# Mutating a nanobody against an insect dihydrofolate reductase

The target is dihydrofolate reductase from a winged insect (Pterygota), the enzyme that reduces dihydrofolate to tetrahydrofolate.

Target sequence: MSQVKLNLIAAACDNMGIGVNGALPWRLKKEMAYFTTMTSKVSEPTKVNAVIMGRRTWDCIPDKYRPLQDRVNIVLTHNVDSVKENVPEGVMVFPGLDEAIKYIEGREDIESTWVIGGSSIYRAAMTHPNCGKIYLTEIQKSFDCDTFFPNIDKQQFHLVDEEQIPGEKQVEGNISYYFRVYKKL

The binder is a nanobody, a single antibody domain of 120 residues.

Starting sequence: EVQLVESGGGLVQAGGSLRLSCAASGFSKKIDIMYWYRQAPGKEREWVAAIDITLDTYYADSVKGRFTISRDNSKNTVYLQMNSLKPEDTAVYYCNVRVDDYDDEPERYWGQGTQVTVSS

The predicted pose of the binder on its target:
């Protein structure tokens, strides 16, 4: 019954970079655990979350980690029929966000929906009427990247505190970062 | 057929300026993000700047504040305004594009490059 909200989740370094050659330029265990927790957690055991990604992001996930466990994996592609033949059973394939949202609306067991990349999918979700919150880990270091998170329009989104998300600086090795949450007005 | 044509390179004195252009043609889908890379002799190709279809811009630290990337979506053309040029900016400059995250492209699209030489 409730409208599907597209929560965006990403980790970006200085210059808004999120990846290079299909990989992360950093290795942050706590940040990866945060991603898994946020995209997987549900309020009751009969619920499940969905993750939406572009086909390029799907291809970049190592075989041993895909589909992402305990989540409904949704892959967006212009070539739905061909991609369906090459993904494991249970992975959903659609041509775009509107079709994915319609599918999610038909599933009462899907509690929350997470957009996990790449750049063009984040951009489409951020400007979509169903855009929810943006969960952005802000890494305080520059890395060479070829893939970027869209700039967040501070006239439409404002920083918020969420009780279960630490607001203080995180440190792993010589890399510091913040878990930030942005909400649309 | 897909084609990327860089232009605007040349010889310039340190502190000078150049404007590079790259026209993209032959694409059946909209180009999501356009890039500039450069390659100095004996070095690996390195990313310089990027601009997406909504005109958000991204820069490497080494050029931030000196270079400005822009694009004209109606012409599928990307530009690089290079100011305060230094000898270390000497390189062949390449444009590159990506269509989107939806489909795998069989290979990256590269132009032939344009030489920029900055003399001291």
């Amino acid at each position: 019954m409730s409208q599907v909200k597209l929560n965006l989740i990403a980790a970006a370094c200085d210059n808004m970079g999120i990846g290079v050659n299909g990989a992360l330029p950093w290795r942050l265990k706590k940040e990866m655990a945060y991603f898994t927790t946020m995209t997987s957690k549900v309020s009751e055991p009969t619920k499940v979350n969905a993750v939406i990604m572009g086909r390029r992001t799907w291809d970049c996930i190592p075989d041993k980690y895909r589909p992402l466990q305990d989540r409904v994996n949704i892959v967006l592609t212009h070539n739905v029929d061909s991609v369906k033949e090459n993904v494991p059973e249970g992975v959903m394939v659609f041509p775009g966000l509107d079709e994915a949202i319609k599918y999610i609306e038909g599933r009462e067991d899907i509690e929350s929906t997470w957009v996990i990349g790449g750049s063009s999918i984040y951009r489409a979700a951020m400007t979509h009427p169903n855009c929810g919150k943006i969960y952005l880990t802000e890494i305080q270091k520059s890395f060479d990247c070829d893939t970027f998170f869209p700039n967040i329009d501070k006239q439409q989104f404002h920083l918020v505190d969420e009780e279960q998300i630490p607001g203080e600086k995180q440190v792993e090795g010589n890399i510091s970062y913040y878990f930030r949450v942005y909400k649309k007005l | 057929e897909v084609q990327l044509v860089e232009s605007g390179g040349g010889l310039v004195q340190a502190g000078g300026s150049l404007r590079l252009s790259c026209a993209a043609s032959g694409f059946s889908k909209k180009i999501d993000i356009m890039y500039w890379y450069r390659q100095a002799p004996g070095k690996e190709r390195e990313w310089v700047a990027a601009i997406d279809i909504t005109l958000d811009t991204y820069y490497a630290d080494s050029v931030k504040g000196r270079f400005t990337i822009s694009r004209d979506n109606s012409k599928n053309t990307v530009y690089l305004q290079m100011n305060s040029l230094k000898p270390e900016d000497t390189a062949v400059y390449y444009c590159n594009v990506r269509v989107d995250d939806y489909d795998d492209e069989p290979e990256r699209y590269w132009g032939q490059g344009t030489q920029v030489t900055v003399s001291s």

Both chains are numbered sequentially, without antibody numbering conventions. On the target, the site includes the helical residues R55, R56, S119, I121 and R123, the stretch from L76 to N79, and a strand and loop running from D146 to N151. All structures and binding effects described here are computed, and none is measured.

At the start, the binder's CDR3 loop faces target R55, R56 and L76 to N79. Binder D32 in CDR1 and D52 in CDR2 form salt bridges with target R123, while binder I33, W47, A50 and Y58 surround target F148. Every mutation is in the binder, and each variant is built on and compared with the incumbent, the best design so far.

## 1. D101T+D103Y

According to the prediction, D101T+D103Y makes the binder worse at holding the target. Binder D101 has a salt bridge to target R56 and hydrogen bonds to S119 and S120; threonine keeps none of these and bonds to H78 through its backbone. Binder Y103 trades the aspartate's hydrogen bonds to target T77, H78 and N79 for packing around L76 and I121, while its neighbor Y102 loses L76. The new packing apparently fails to repay the lost polar contacts.

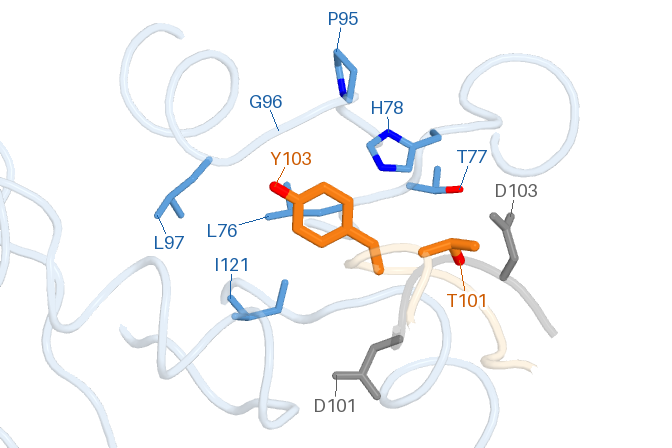
D101T+D103Y near target L76, T77, H78 and I121, with the old binder laid onto the new pose; old side chains are gray, new ones orange and target residues blue. Dashes in these pictures mark polar contacts in a single prediction; the text counts only contacts that most of the models share.

## 2. D103Q

For D103Q, predicted binding moves sharply upward. The CDR3 aspartate's hydrogen bonds to target T77, H78 and N79 give way to glutamine packing against H78. Binder V99 gains a backbone hydrogen bond to target R56, and binder R98 loses its bond to T147. This single mutation owns the gain, although the contacts do not explain its size. The variant becomes the incumbent.

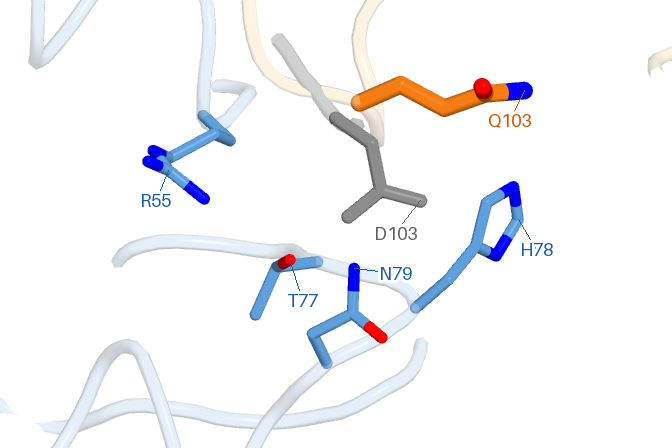
D103Q with target R55, T77, H78 and N79.

## 3. R98P+Y102W

Binding under R98P+Y102W is predicted to be severely impaired, and the complex has no reliable model. In the incumbent, binder R98 forms a salt bridge with target D146, and binder Y102 lies against L76, T77, H78 and I121. Proline removes the charge and constrains the CDR3 backbone, while tryptophan demands more room. Either could be responsible.

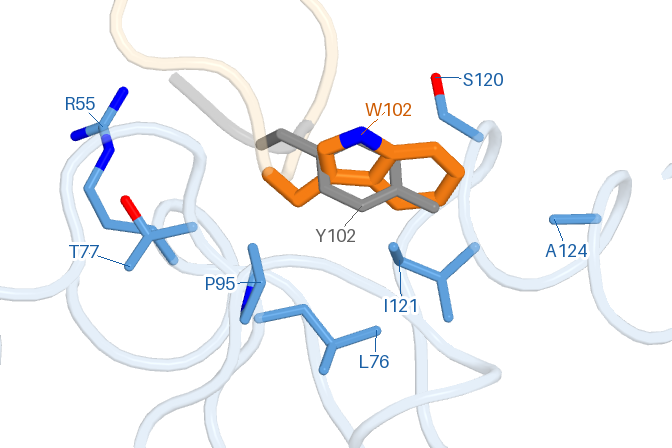
Y102W with target residues including L76, T77 and I121.

## 4. T57Y+D104N

If T57Y+D104N were made, binding would probably be badly compromised. Binder T57 in CDR2 only grazes target N151, and binder D104 in CDR3 makes marginal contact with target R55 and D59. Such light contacts do not explain why the variant cannot be placed with confidence.

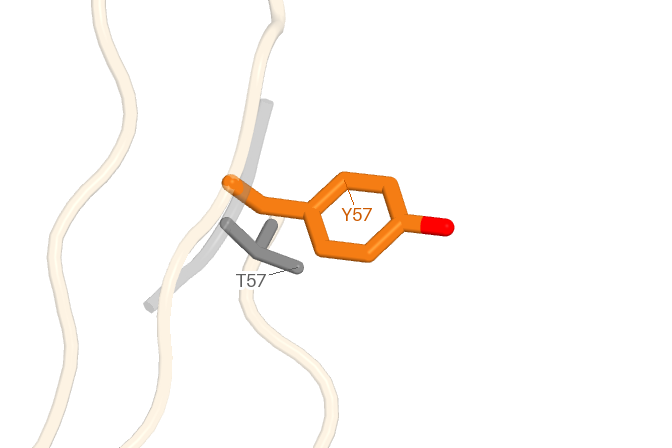
T57Y, with no target residue close enough to be drawn.

## 5. D100T+Q103R

The prediction makes D100T+Q103R far worse at holding the target, with no dependable binding mode. In the incumbent, binder D100 hydrogen-bonds to target R56 and H78, and binder Q103 rests against H78. Removing an acid and adding a base makes CDR3 more positive, which plausibly suits a surface bearing R55 and R56 poorly.

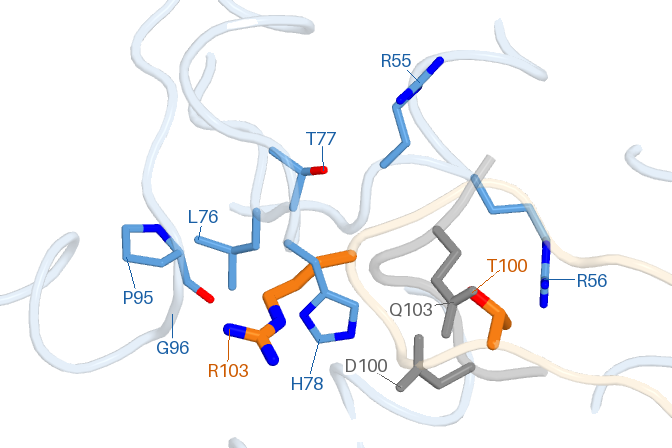
D100T+Q103R laid onto the earlier design's pose, near target R55, R56, T77 and H78.

## 6. Y102S+Q103A

With Y102S+Q103A, computed binding falls steeply. Serine still touches target T77 and hydrogen-bonds to H78, but it gives up the tyrosine's packing on L76 and I121. Alanine exchanges the glutamine's packing on H78 for a backbone bond to target R55, and binder D101 loses its salt bridge to R56. Shrinking both side chains probably leaves this partly hydrophobic patch underfilled.

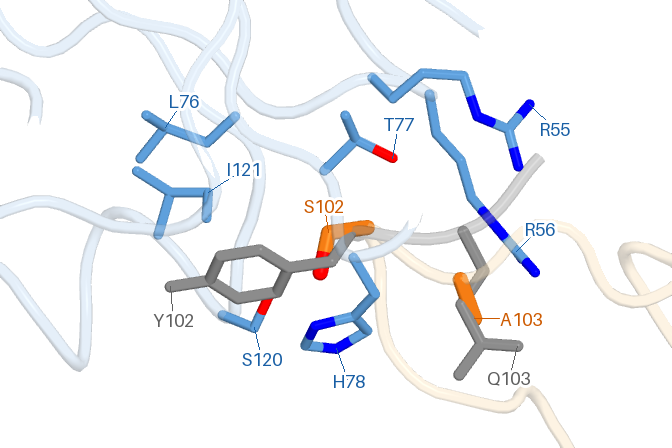
Y102S+Q103A with target R55, L76, T77, H78 and I121.

## 7. Y59E+D101N

Predicted binding is greatly impaired under Y59E+D101N, and the binder's position becomes uncertain. Binder Y59 only brushes target N15, whereas binder D101 pairs with R56 and hydrogen-bonds to S119 and S120. Asparagine has nearly the shape of aspartate but cannot form a salt bridge. That makes D101N the likelier cause, though the pair does not isolate it.

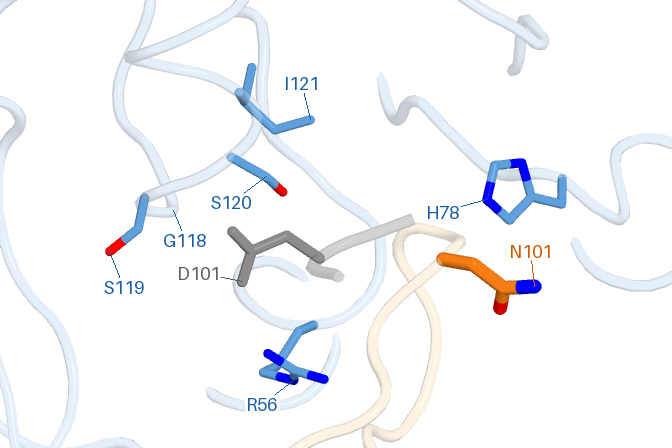
D101N laid onto the earlier design's pose, near target R56, H78 and G118 to I121.

## 8. A50M+Y59Q

Making A50M+Y59Q would probably weaken binding greatly, and no trustworthy complex emerges. Both mutations lie in CDR2, where A50 sits against target F148 and Y59 is at the fringe near N15. A methionine may be too long for the space beside the phenylalanine ring, but Y59Q could also contribute.

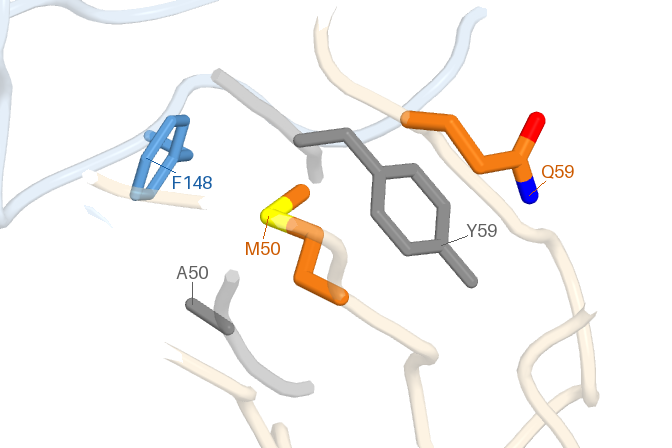
A50M+Y59Q with target F148.

## 9. D52G+Y59E

According to the prediction, D52G+Y59E loosens the binder's hold. Glycine forfeits the salt bridge and packing of binder D52 with target R123, and E59 finds no lasting partner. Binder D56 now pairs with R123 but abandons target N151, so the compensation appears to cost a contact of its own. The complex remains defined with Y59E present, which adds to the suspicion of D101N in variant 7.

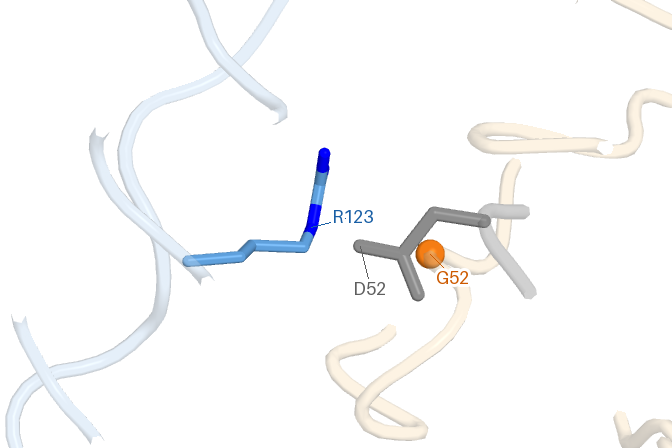
D52G with target R123.

## 10. Y35G+Y102I

The modelled effect of Y35G+Y102I is a large drop in binding, with no credible placement on the target. Binder Y35 in CDR1 packs against target D146 and hydrogen-bonds to its backbone, and glycine can supply neither side-chain contact. Isoleucine replaces the CDR3 ring beside target L76 and I121 with a shorter, branched group. This variant cannot separate the two effects.

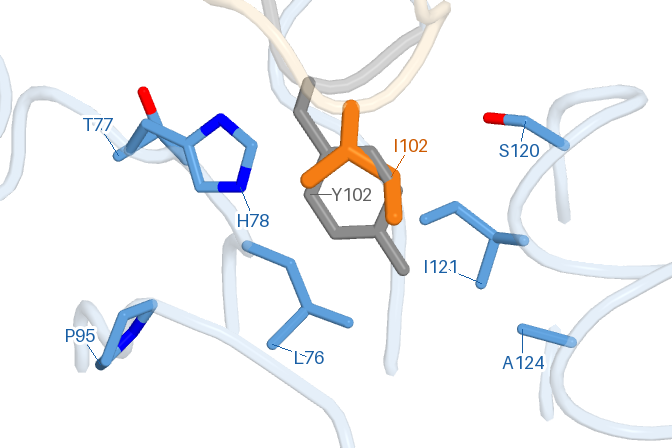
Y102I with target residues including L76, T77, H78 and I121.

## 11. D56L+R98D

Binding under D56L+R98D is expected to be heavily impaired, and the modelled arrangement is unreliable. Leucine cannot reproduce the side-chain hydrogen bond from binder D56 to the backbone of target N151. R98D removes a like charge near target R56, but it also puts an acid where the salt bridge to target D146 requires a base.

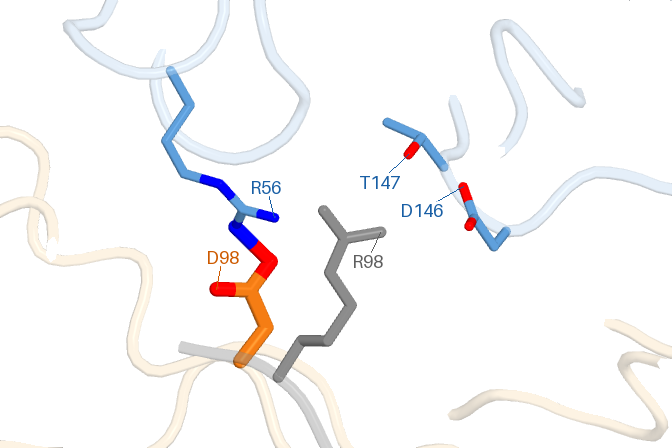
R98D with target R56, D146 and T147.

## 12. T54D+Q103L

If T54D+Q103L were made, binding would probably suffer greatly, and the two proteins settle into no convincing arrangement. Binder T54 in CDR2 lies at the edge of target R123, and binder Q103 packs against H78. An acid near an arginine and a leucine against a ring both look reasonable, so these contacts leave the result unexplained.

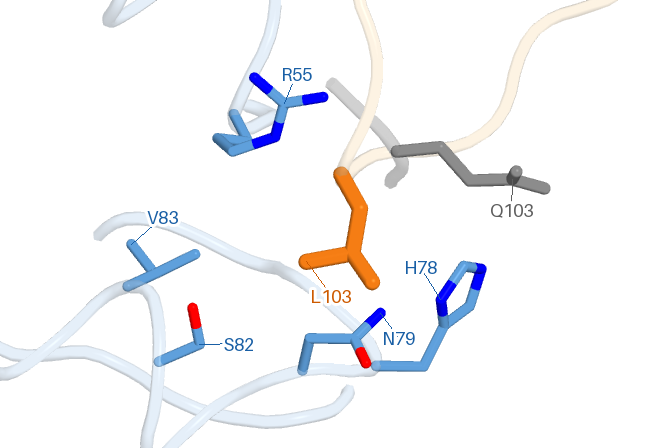
Q103L with target R55, H78, N79, S82 and V83.

## 13. Y58Q+Y102F

By the prediction, Y58Q+Y102F holds the target far less well, and its docking is unresolved. Y58Q removes the CDR2 ring that covers target M16 and F148. Y102F keeps the ring beside target L76 and I121 and removes only a hydroxyl. The more drastic Y58Q is the natural suspect, though neither is tested alone.

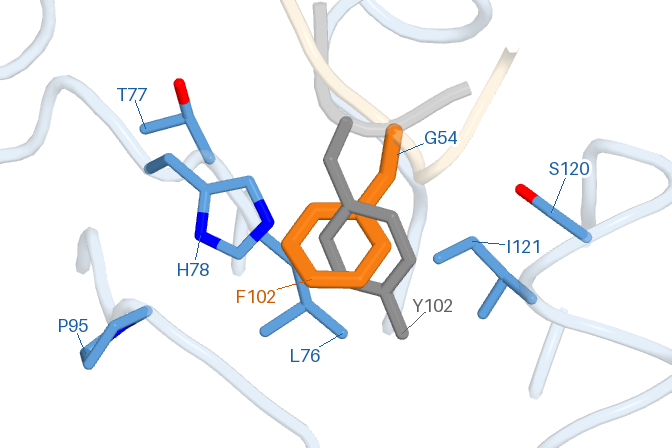
Y102F with target residues including G54, L76, T77, H78 and I121.

## 14. D56N+Q103D

For D56N+Q103D, the predicted direction of binding is upward, and this variant becomes the incumbent. Binder N56 keeps the hydrogen bond to the backbone of target N151 and extends its packing to P150. Nearby, binder Y58 gains a bond to the backbone of target F149, and binder T54 packs against R123. The restored D103 again hydrogen-bonds to target T77 and H78, while binder V99 and D101 lose backbone bonds in the region of target R55 and R56.

Because Q103D reverses variant 2, this design differs from the start only by D56N, which therefore earns the gain over the start. A neutral amide seems to suit this target loop better than a charged carboxylate.

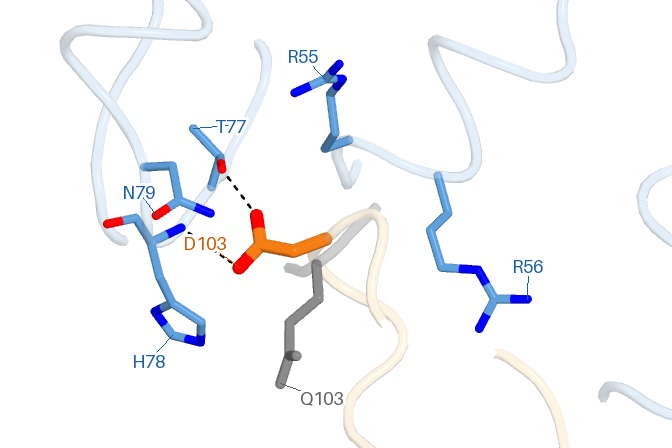
Q103D with target R55, R56, T77, H78 and N79.

## 15. D52H+T57Y

Computed binding is strongly impaired under D52H+T57Y, with no well-defined complex. Histidine removes the negative charge with which binder D52 pairs with target R123, and tyrosine adds bulk at a position that scarcely reaches N151. Both D52 and T57 have been replaced in earlier weakened variants, so neither mutation can be singled out.

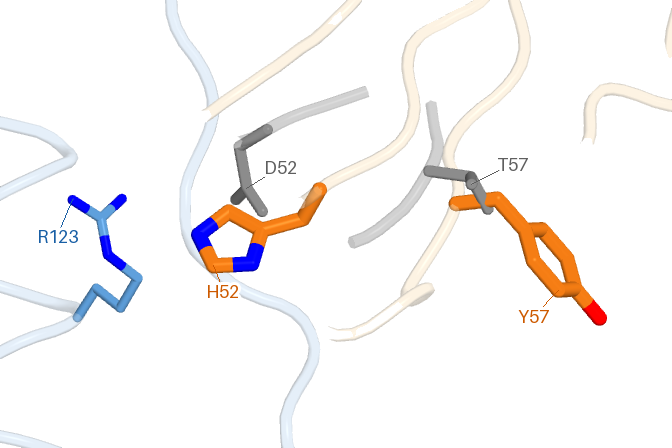
D52H+T57Y with target R123.

## 16. I33Y+Y102I

If I33Y+Y102I were made, binding would probably be improved, and the pair is carried into the new incumbent. Binder I33 in CDR1 by now hardly reaches the target. Tyrosine packs against target T147 and F148 and hydrogen-bonds to S119 and the F148 backbone, making use of both its ring and its polarity.

Binder I102 loses the tyrosine's backbone bonds to target R55 and R56, but retains the packing on L76, T77, H78 and I121 and adds G54. Binder D100 gains a salt bridge to target R56, while D101 loses a bond to S120 and binder D61 approaches the like-charged target D14. The credit cannot be divided, but isoleucine is tolerated here, which points toward Y35G as the problem in variant 10.

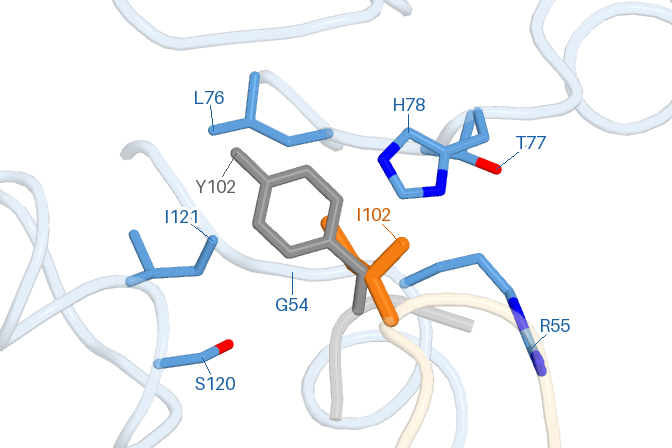
Y102I with target G54, R55, L76, T77, H78, S120 and I121.

## 17. D32P+I102V

According to the prediction, D32P+I102V makes the binder much worse at holding the target. Proline removes the CDR1 salt bridge to target R123. Valine, one carbon smaller than isoleucine, keeps target H78 and I121 but loses G54, L76 and T77. Binder N56 also loses its packing on target P150, suggesting that the loosening spreads to CDR2.

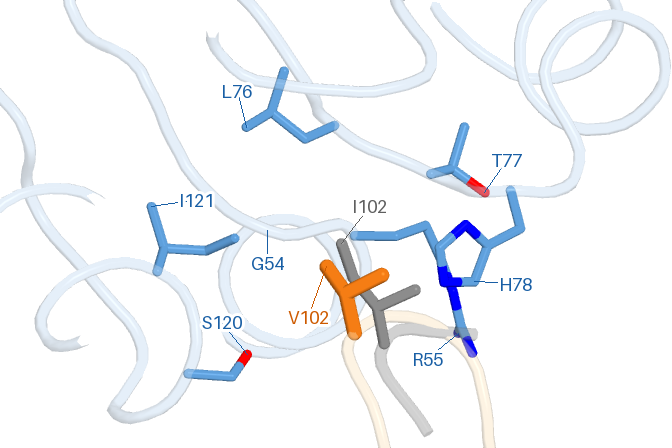
I102V with target residues including G54, L76, T77, H78 and I121.

## 18. N56L+D100E

Under N56L+D100E, predicted binding moves far downward. Leucine packs against target R123 and P150 but loses N151, and binder Y58 loses its contacts with F149. Glutamate keeps the charge of binder D100, yet it loses the salt bridge to target R56 and has no stable target contact. Side-chain length may therefore matter at position 100, and hydrogen bonding at 56.

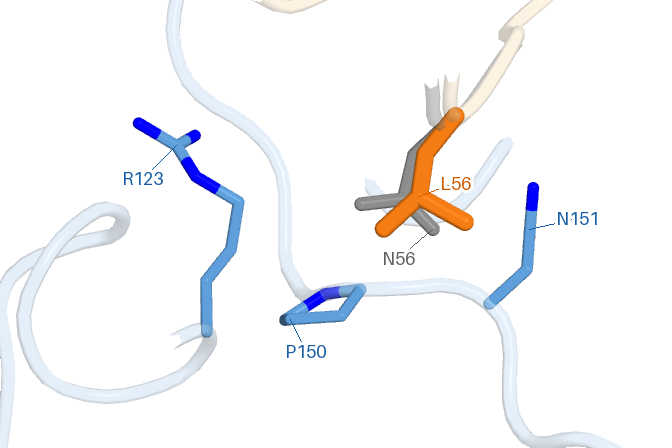
N56L with target R123, P150 and N151.

## The final design

The best design is variant 16, which differs from the start by I33Y+D56N+Y102I. It is predicted to bind far better than the start, and its modelled interface is confident.

Final sequence: EVQLVESGGGLVQAGGSLRLSCAASGFSKKIDYMYWYRQAPGKEREWVAAIDITLNTYYADSVKGRFTISRDNSKNTVYLQMNSLKPEDTAVYYCNVRVDDIDDEPERYWGQGTQVTVSS

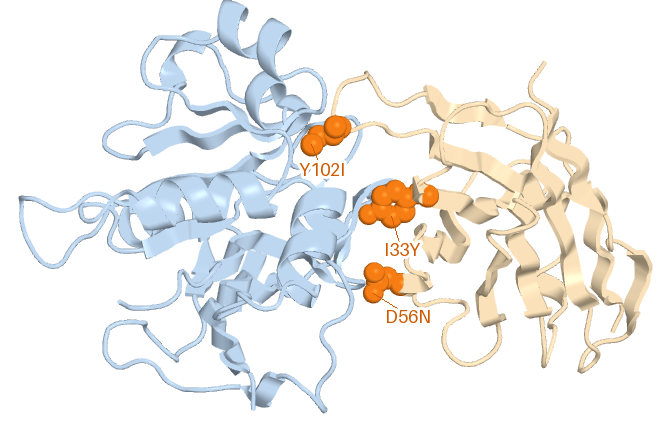
The whole final complex, with the target pale blue, the binder pale orange and side chains that differ from the start as orange spheres.

## What this target wants from a binder

Around target F148, the predictions favor tyrosines at binder positions 33, 35 and 58, which combine packing with hydrogen bonds to the target backbone, alongside W47 and a small A50. Asparagine at binder position 56 suits target P150 and N151, and is the retained mutation with the clearest individual support. At position 102, a substantial hydrophobic side chain, isoleucine or tyrosine, covers target L76 and I121. Position 103 does well with aspartate or glutamine beside target H78.

The predictions also favor complementary charges: binder D32 and D52 against target R123, binder R98 and R108 against D146, and binder D100 against R56. Binder D101 is prudent to keep, since both variants replacing it fare worse, although it is not among the final design's main contacts.

The changes to avoid are removing those charges, stripping the rings from binder positions 35 or 58, shrinking 102 to serine or valine, and placing leucine at 56 or tyrosine at 57. These warnings come from paired mutations, so they mark likely risks without establishing the effect of any one residue.